# Side-chain swaps in a nanobody against a TACK group nucleotidyltransferase domain

The site on this nucleotidyltransferase domain-containing protein, from TACK group archaea, mixes aliphatic side chains with charged ones and exposed backbone. A binder must cover the greasy surface without leaving buried polar groups unpaired. All structures and binding outcomes here are computational predictions, not measurements.

Target: MLREPLRQILSKENVRDLTEELTQLLENIAKTYKPLKIVITGSLAEDKFVRGLSDIDVLVVVKEMRENMERFLMHSIKDVDVEITIVSEKELEEAIKRGNEFYIQAIEKGIVVYTS

Starting nanobody: QVQLQESGGGLVQAGGSLRLSCAASGTTPLIYEMGWYRQAPGKERELVAGIQGPTFTNYADSVKSRFTISRDNAKNTVYLQMNSLKPEDTAVYYCAAEDILKTGGNYWGQGTQVTVSS

Numbering is sequential along each chain, not by an antibody scheme. Initially, CDR1 meets target R3, K37, I96 and V112, CDR2 reaches from target P5 to A45 and V112, and CDR3 lies between target K37 and E89. Each mutant is made from and compared with the incumbent, the best design so far.

## P29L, T55I and L101V

With P29L, T55I and L101V, computed binding goes down sharply. No reliable pose emerges, so the cause is uncertain. Binder T55 hydrogen-bonds to the target A45 backbone, and isoleucine lacks its hydroxyl. The other swaps alter side chains resting on target I96, E89 and E93.

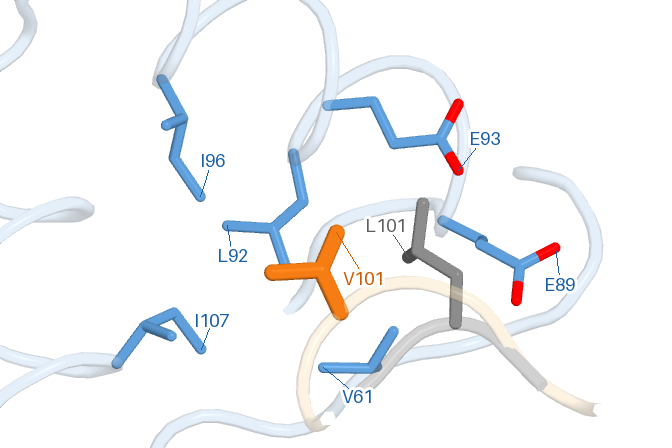
L101V beside target E89, L92 and E93, with the old side chain gray, the new one orange and target residues blue. Throughout, dashed lines are the polar contacts of just the one model drawn; only those that persist from model to model count as bonds in the text.

## G53D, F56I and L101D

The mutant carrying G53D, F56I and L101D ranks far lower and cannot be placed confidently. The aspartates may be repelled by target E108, E89 and E93, while F56I removes a ring from target P5 and Q8. These effects cannot be separated.

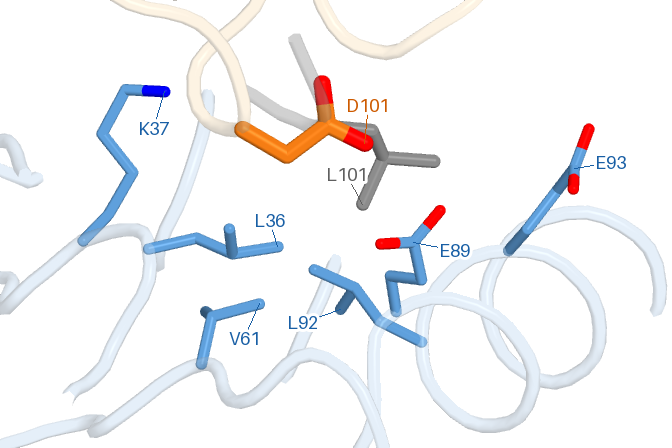
L101D, laid onto the earlier design's pose, near target E89, L92 and E93.

## Y32D

Predicted affinity falls steeply with Y32D. The tyrosine lies against target K37 and V112. Aspartate still touches V112 and forms a salt bridge with K37, but binder T55 loses its hydrogen bond to target A45. A charge pair apparently cannot replace the ring's broad surface.

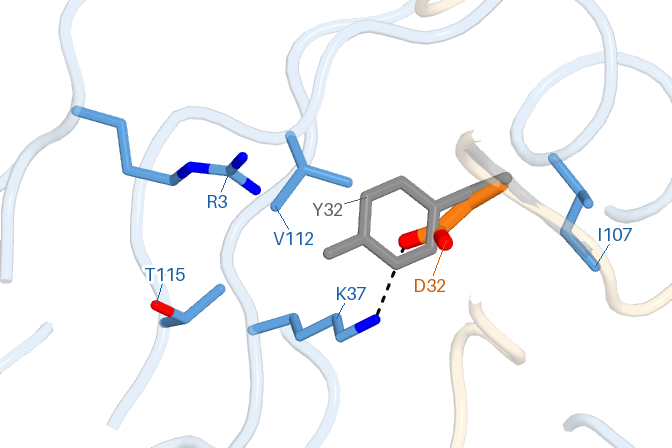
Y32D among target R3, K37 and V112.

## E33D

E33D makes a far poorer predicted binder, with no dependable pose. The glutamate forms a salt bridge with target R3. Aspartate keeps the charge but is one methylene shorter, which suggests that reach matters.

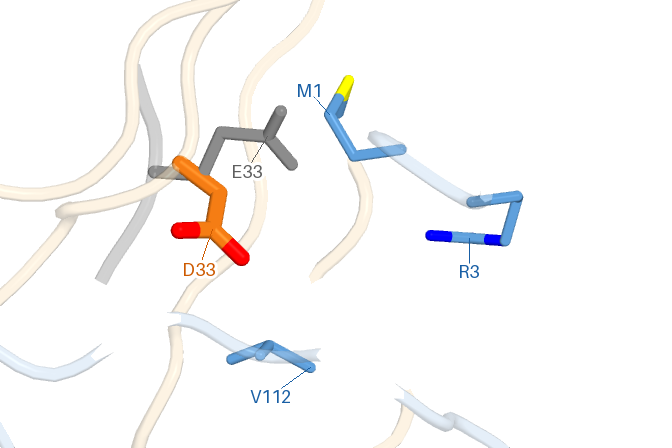
E33D with target M1, R3 and V112.

## P54V, F56Y and L101F

Computed binding goes up with P54V, F56Y and L101F. Binder position 54 trades target K109 for E46, Y56 adds target I111 to P5 and Q8, and F101 adds target L92 to E89 and E93. Wider hydrophobic coverage may explain the gain, though no swap is isolated. This mutant becomes the incumbent.

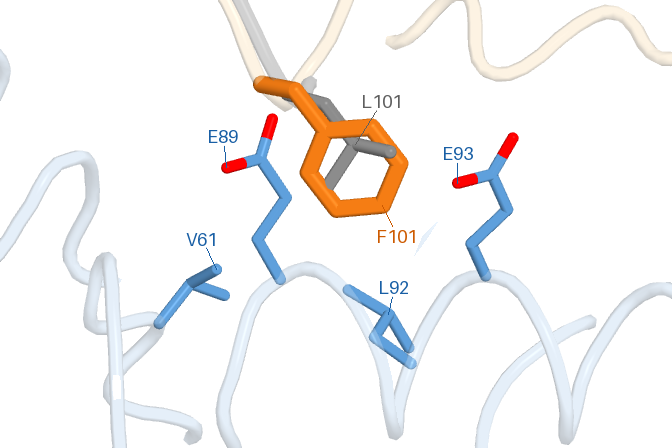
L101F against target V61, E89, L92 and E93.

## Q52N, T55I and T103V

Together, Q52N, T55I and T103V rank far lower and leave the pose unresolved. Binder Q52 and T55 hydrogen-bond to the target backbone at V112 and A45. Asparagine may fall short, and an isoleucine side chain cannot hydrogen-bond. Binder T103 has little contact to lose.

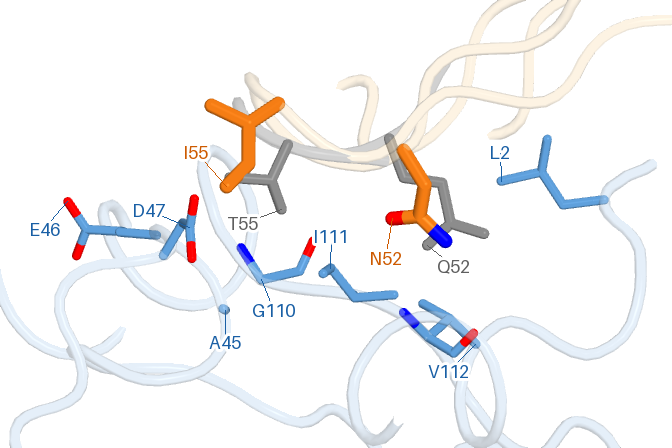
Q52N and T55I near target A45, E46, D47 and V112.

## Y56N

Y56N is a poorer predicted binder. Asparagine retains the tyrosine's contacts with target P5 and I111 and hydrogen-bonds to Q8. However, binder V54 and T55 leave target E46, and the bond to target A45 disappears. The ring may help seat the whole loop.

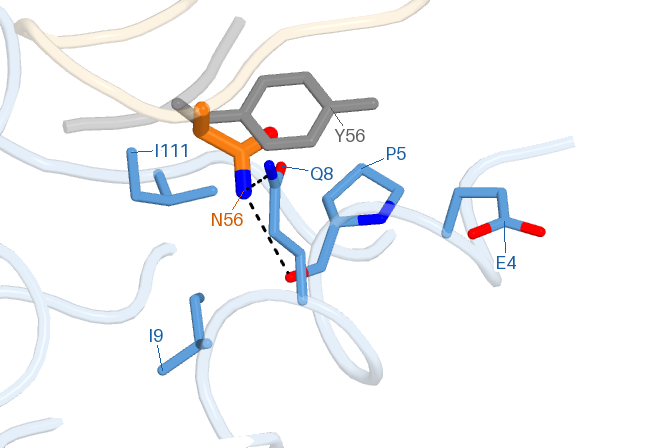
Y56N beside target P5, Q8 and I111.

## P29A

Predicted affinity rises with P29A, which is carried forward. The incumbent's proline has no consistent contact, and alanine only grazes target I96 and I107. Elsewhere, binder Y56 gains a hydrogen bond to target E4, binder V54 moves from target E46 to K109, and binder L30 leaves target I96. The benefit may be indirect, through a less constrained CDR1.

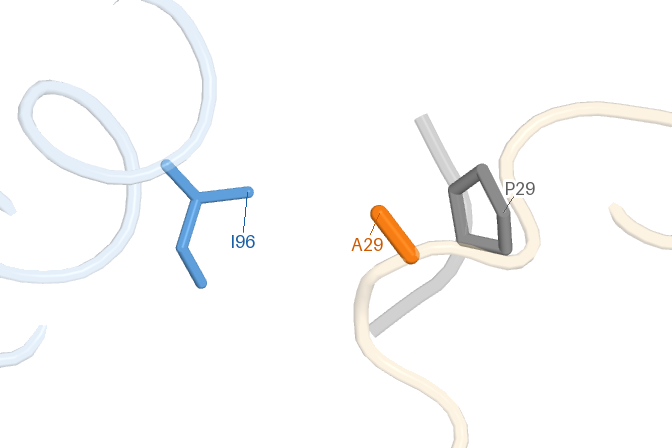
P29A next to target I96.

## D99N, K102A and T103V

D99N, K102A and T103V leave computed binding about level, and the incumbent stays. Binder positions 99 and 103 are peripheral before and after. Position 102 loses its backbone hydrogen bond to target K37, and binder Y56 its bond to target E4, at no evident net cost.

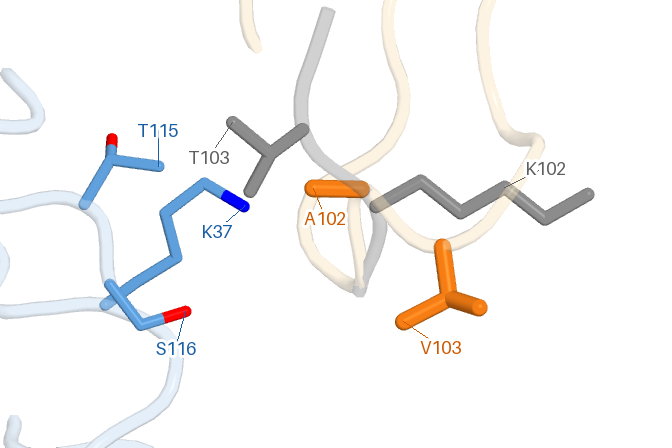
K102A and T103V near target K37, T115 and S116.

## T57R

The T57R mutant ranks about the same and is not kept. Threonine and arginine both merely brush target Q8, so the added charge seems to find no partner.

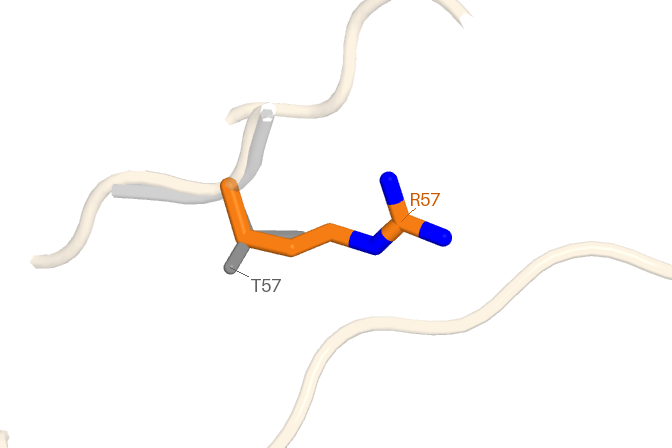
T57R, with no target residue close enough to draw.

## Y56L, F101W and K102Q

Combining Y56L, F101W and K102Q sends computed binding far down. The pose shifts: binder position 56 loses its hydrogen bond to target E4, position 101 leaves target E93, and position 102 loses its backbone bond to target K37. Binder Y32 also comes off that lysine. Tryptophan may be too bulky, but the missing tyrosine could equally be responsible.

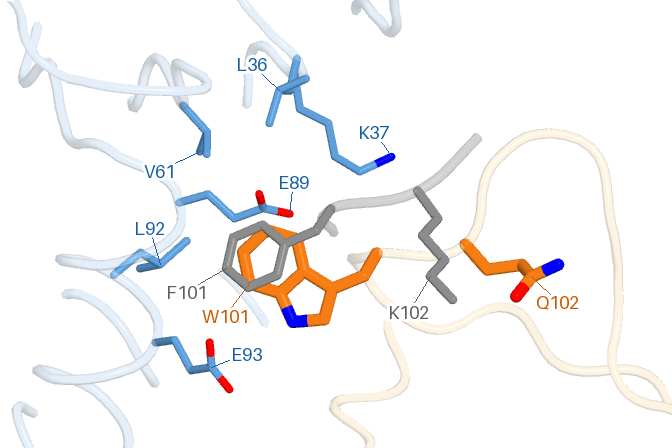
F101W and K102Q with target K37, V61, E89 and L92.

## I31M, Q52Y and T55D

A much poorer predicted binder results from I31M, Q52Y and T55D, without a trustworthy pose. Binder I31 only skims target I107, so suspicion falls on CDR2. Tyrosine may not fit where glutamine bonds to the target V112 backbone, and aspartate brings negative charge toward target E46 and D47.

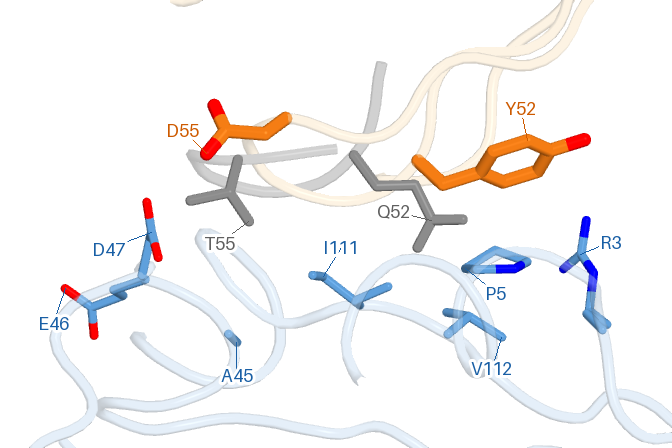
Q52Y and T55D near target A45, E46, D47 and V112.

## Y32P

With Y32P, predicted affinity falls sharply. In the incumbent, the tyrosine hydrogen-bonds to target R3 and covers K37 and V112, whereas proline touches target I107 and V112. Binder I100 loses its backbone bond to target K37, although binder E98 gains a salt bridge there. As with aspartate, losing the ring is a plausible cause.

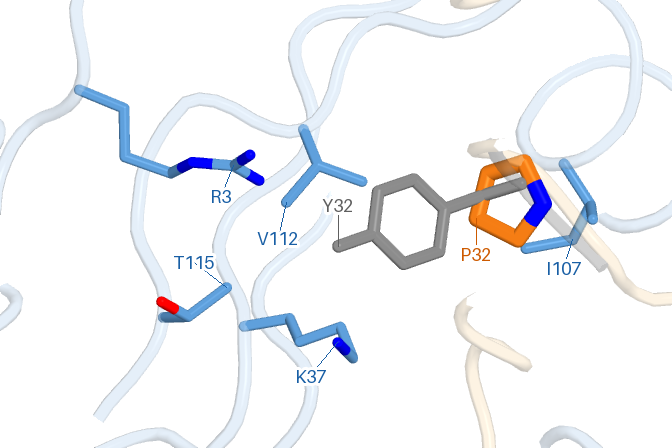
Y32P among target R3, K37, I107 and V112.

## F101L

Predicted affinity is little changed by the reversion F101L, and phenylalanine stays. The ring contacts target V61, E89, L92 and E93, while leucine keeps only E89. That extra packing seems dispensable here, which cautions against crediting the earlier gain to L101F alone.

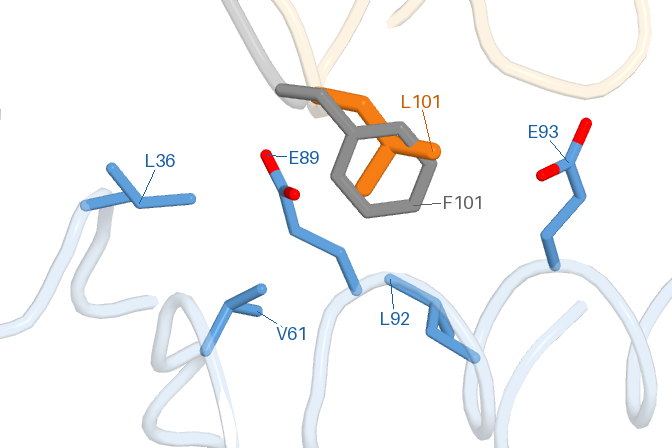
F101L against target V61, E89, L92 and E93.

## Y56T

Y56T ranks far lower, and its placement is uncertain. The tyrosine hydrogen-bonds to target E4 and spans P5, Q8 and I111. Threonine also has a hydroxyl, but its short, branched side chain probably cannot bridge that surface.

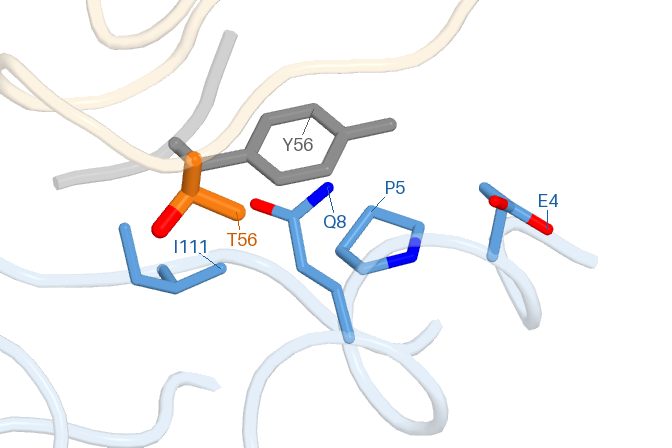
Y56T beside target E4, P5, Q8 and I111.

## T57R, K102A, T103V and G105F

The mutant with T57R, K102A, T103V and G105F ranks higher and becomes the incumbent. Binder A102 keeps the backbone bond to target K37, positions 57 and 103 remain marginal, and position 105 has no stable contact before or after. Binder E98 gains a salt bridge to target K37, and binder V54 regains target E46. Only G105F is previously untried, but it is not tested alone, and the swapped residues' own contacts do not explain the gain.

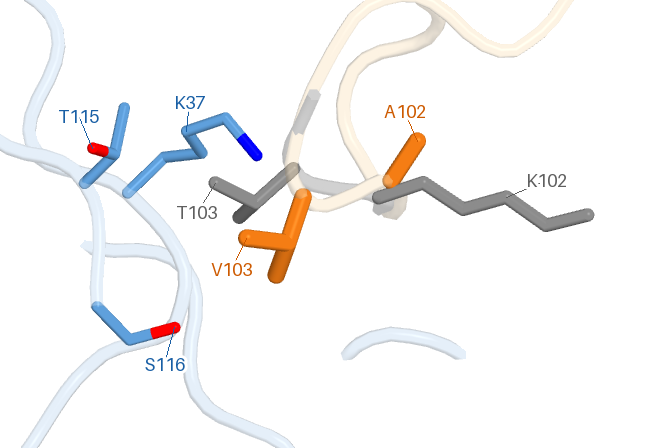
K102A and T103V beside target K37, T115 and S116.

## The resulting design

The best design carries P29A, P54V, F56Y, T57R, L101F, K102A, T103V and G105F. It ranks far higher than the start, and its interface is confidently predicted.

Final nanobody: QVQLQESGGGLVQAGGSLRLSCAASGTTALIYEMGWYRQAPGKERELVAGIQGVTYRNYADSVKSRFTISRDNAKNTVYLQMNSLKPEDTAVYYCAAEDIFAVGFNYWGQGTQVTVSS

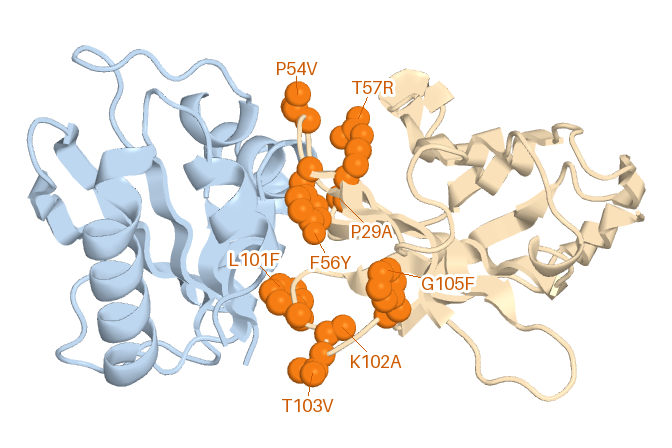
The whole final complex, with the target pale blue, the binder pale orange and side chains that differ from the start as orange spheres.

## What the target wants from a binder

The predictions favor tyrosine at binder position 32, over target R3, K37 and V112, and at position 56, over target E4, P5, Q8 and I111. They also favor glutamate at binder position 33, long enough to reach target R3. Single swaps support each of these choices.

Binder Q52 and T55 appear to suit the exposed target backbone at V112 and A45, although they are only changed alongside other residues. In CDR3, the backbones of I100 and A102 and the carboxylate of E98 engage target K37. Binder position 101 accepts phenylalanine or leucine, position 29 does better with alanine than proline, and positions 57, 102 and 103 tolerate some change.

The predictions disfavor replacing either tyrosine with a smaller residue, even one that makes a new salt bridge or hydrogen bond, and they disfavor shortening binder E33. More tentatively, the combined swaps argue against placing aspartate beside the target's acidic patches, putting valine or tryptophan at binder position 101, or giving up the polar side chains that meet the target backbone.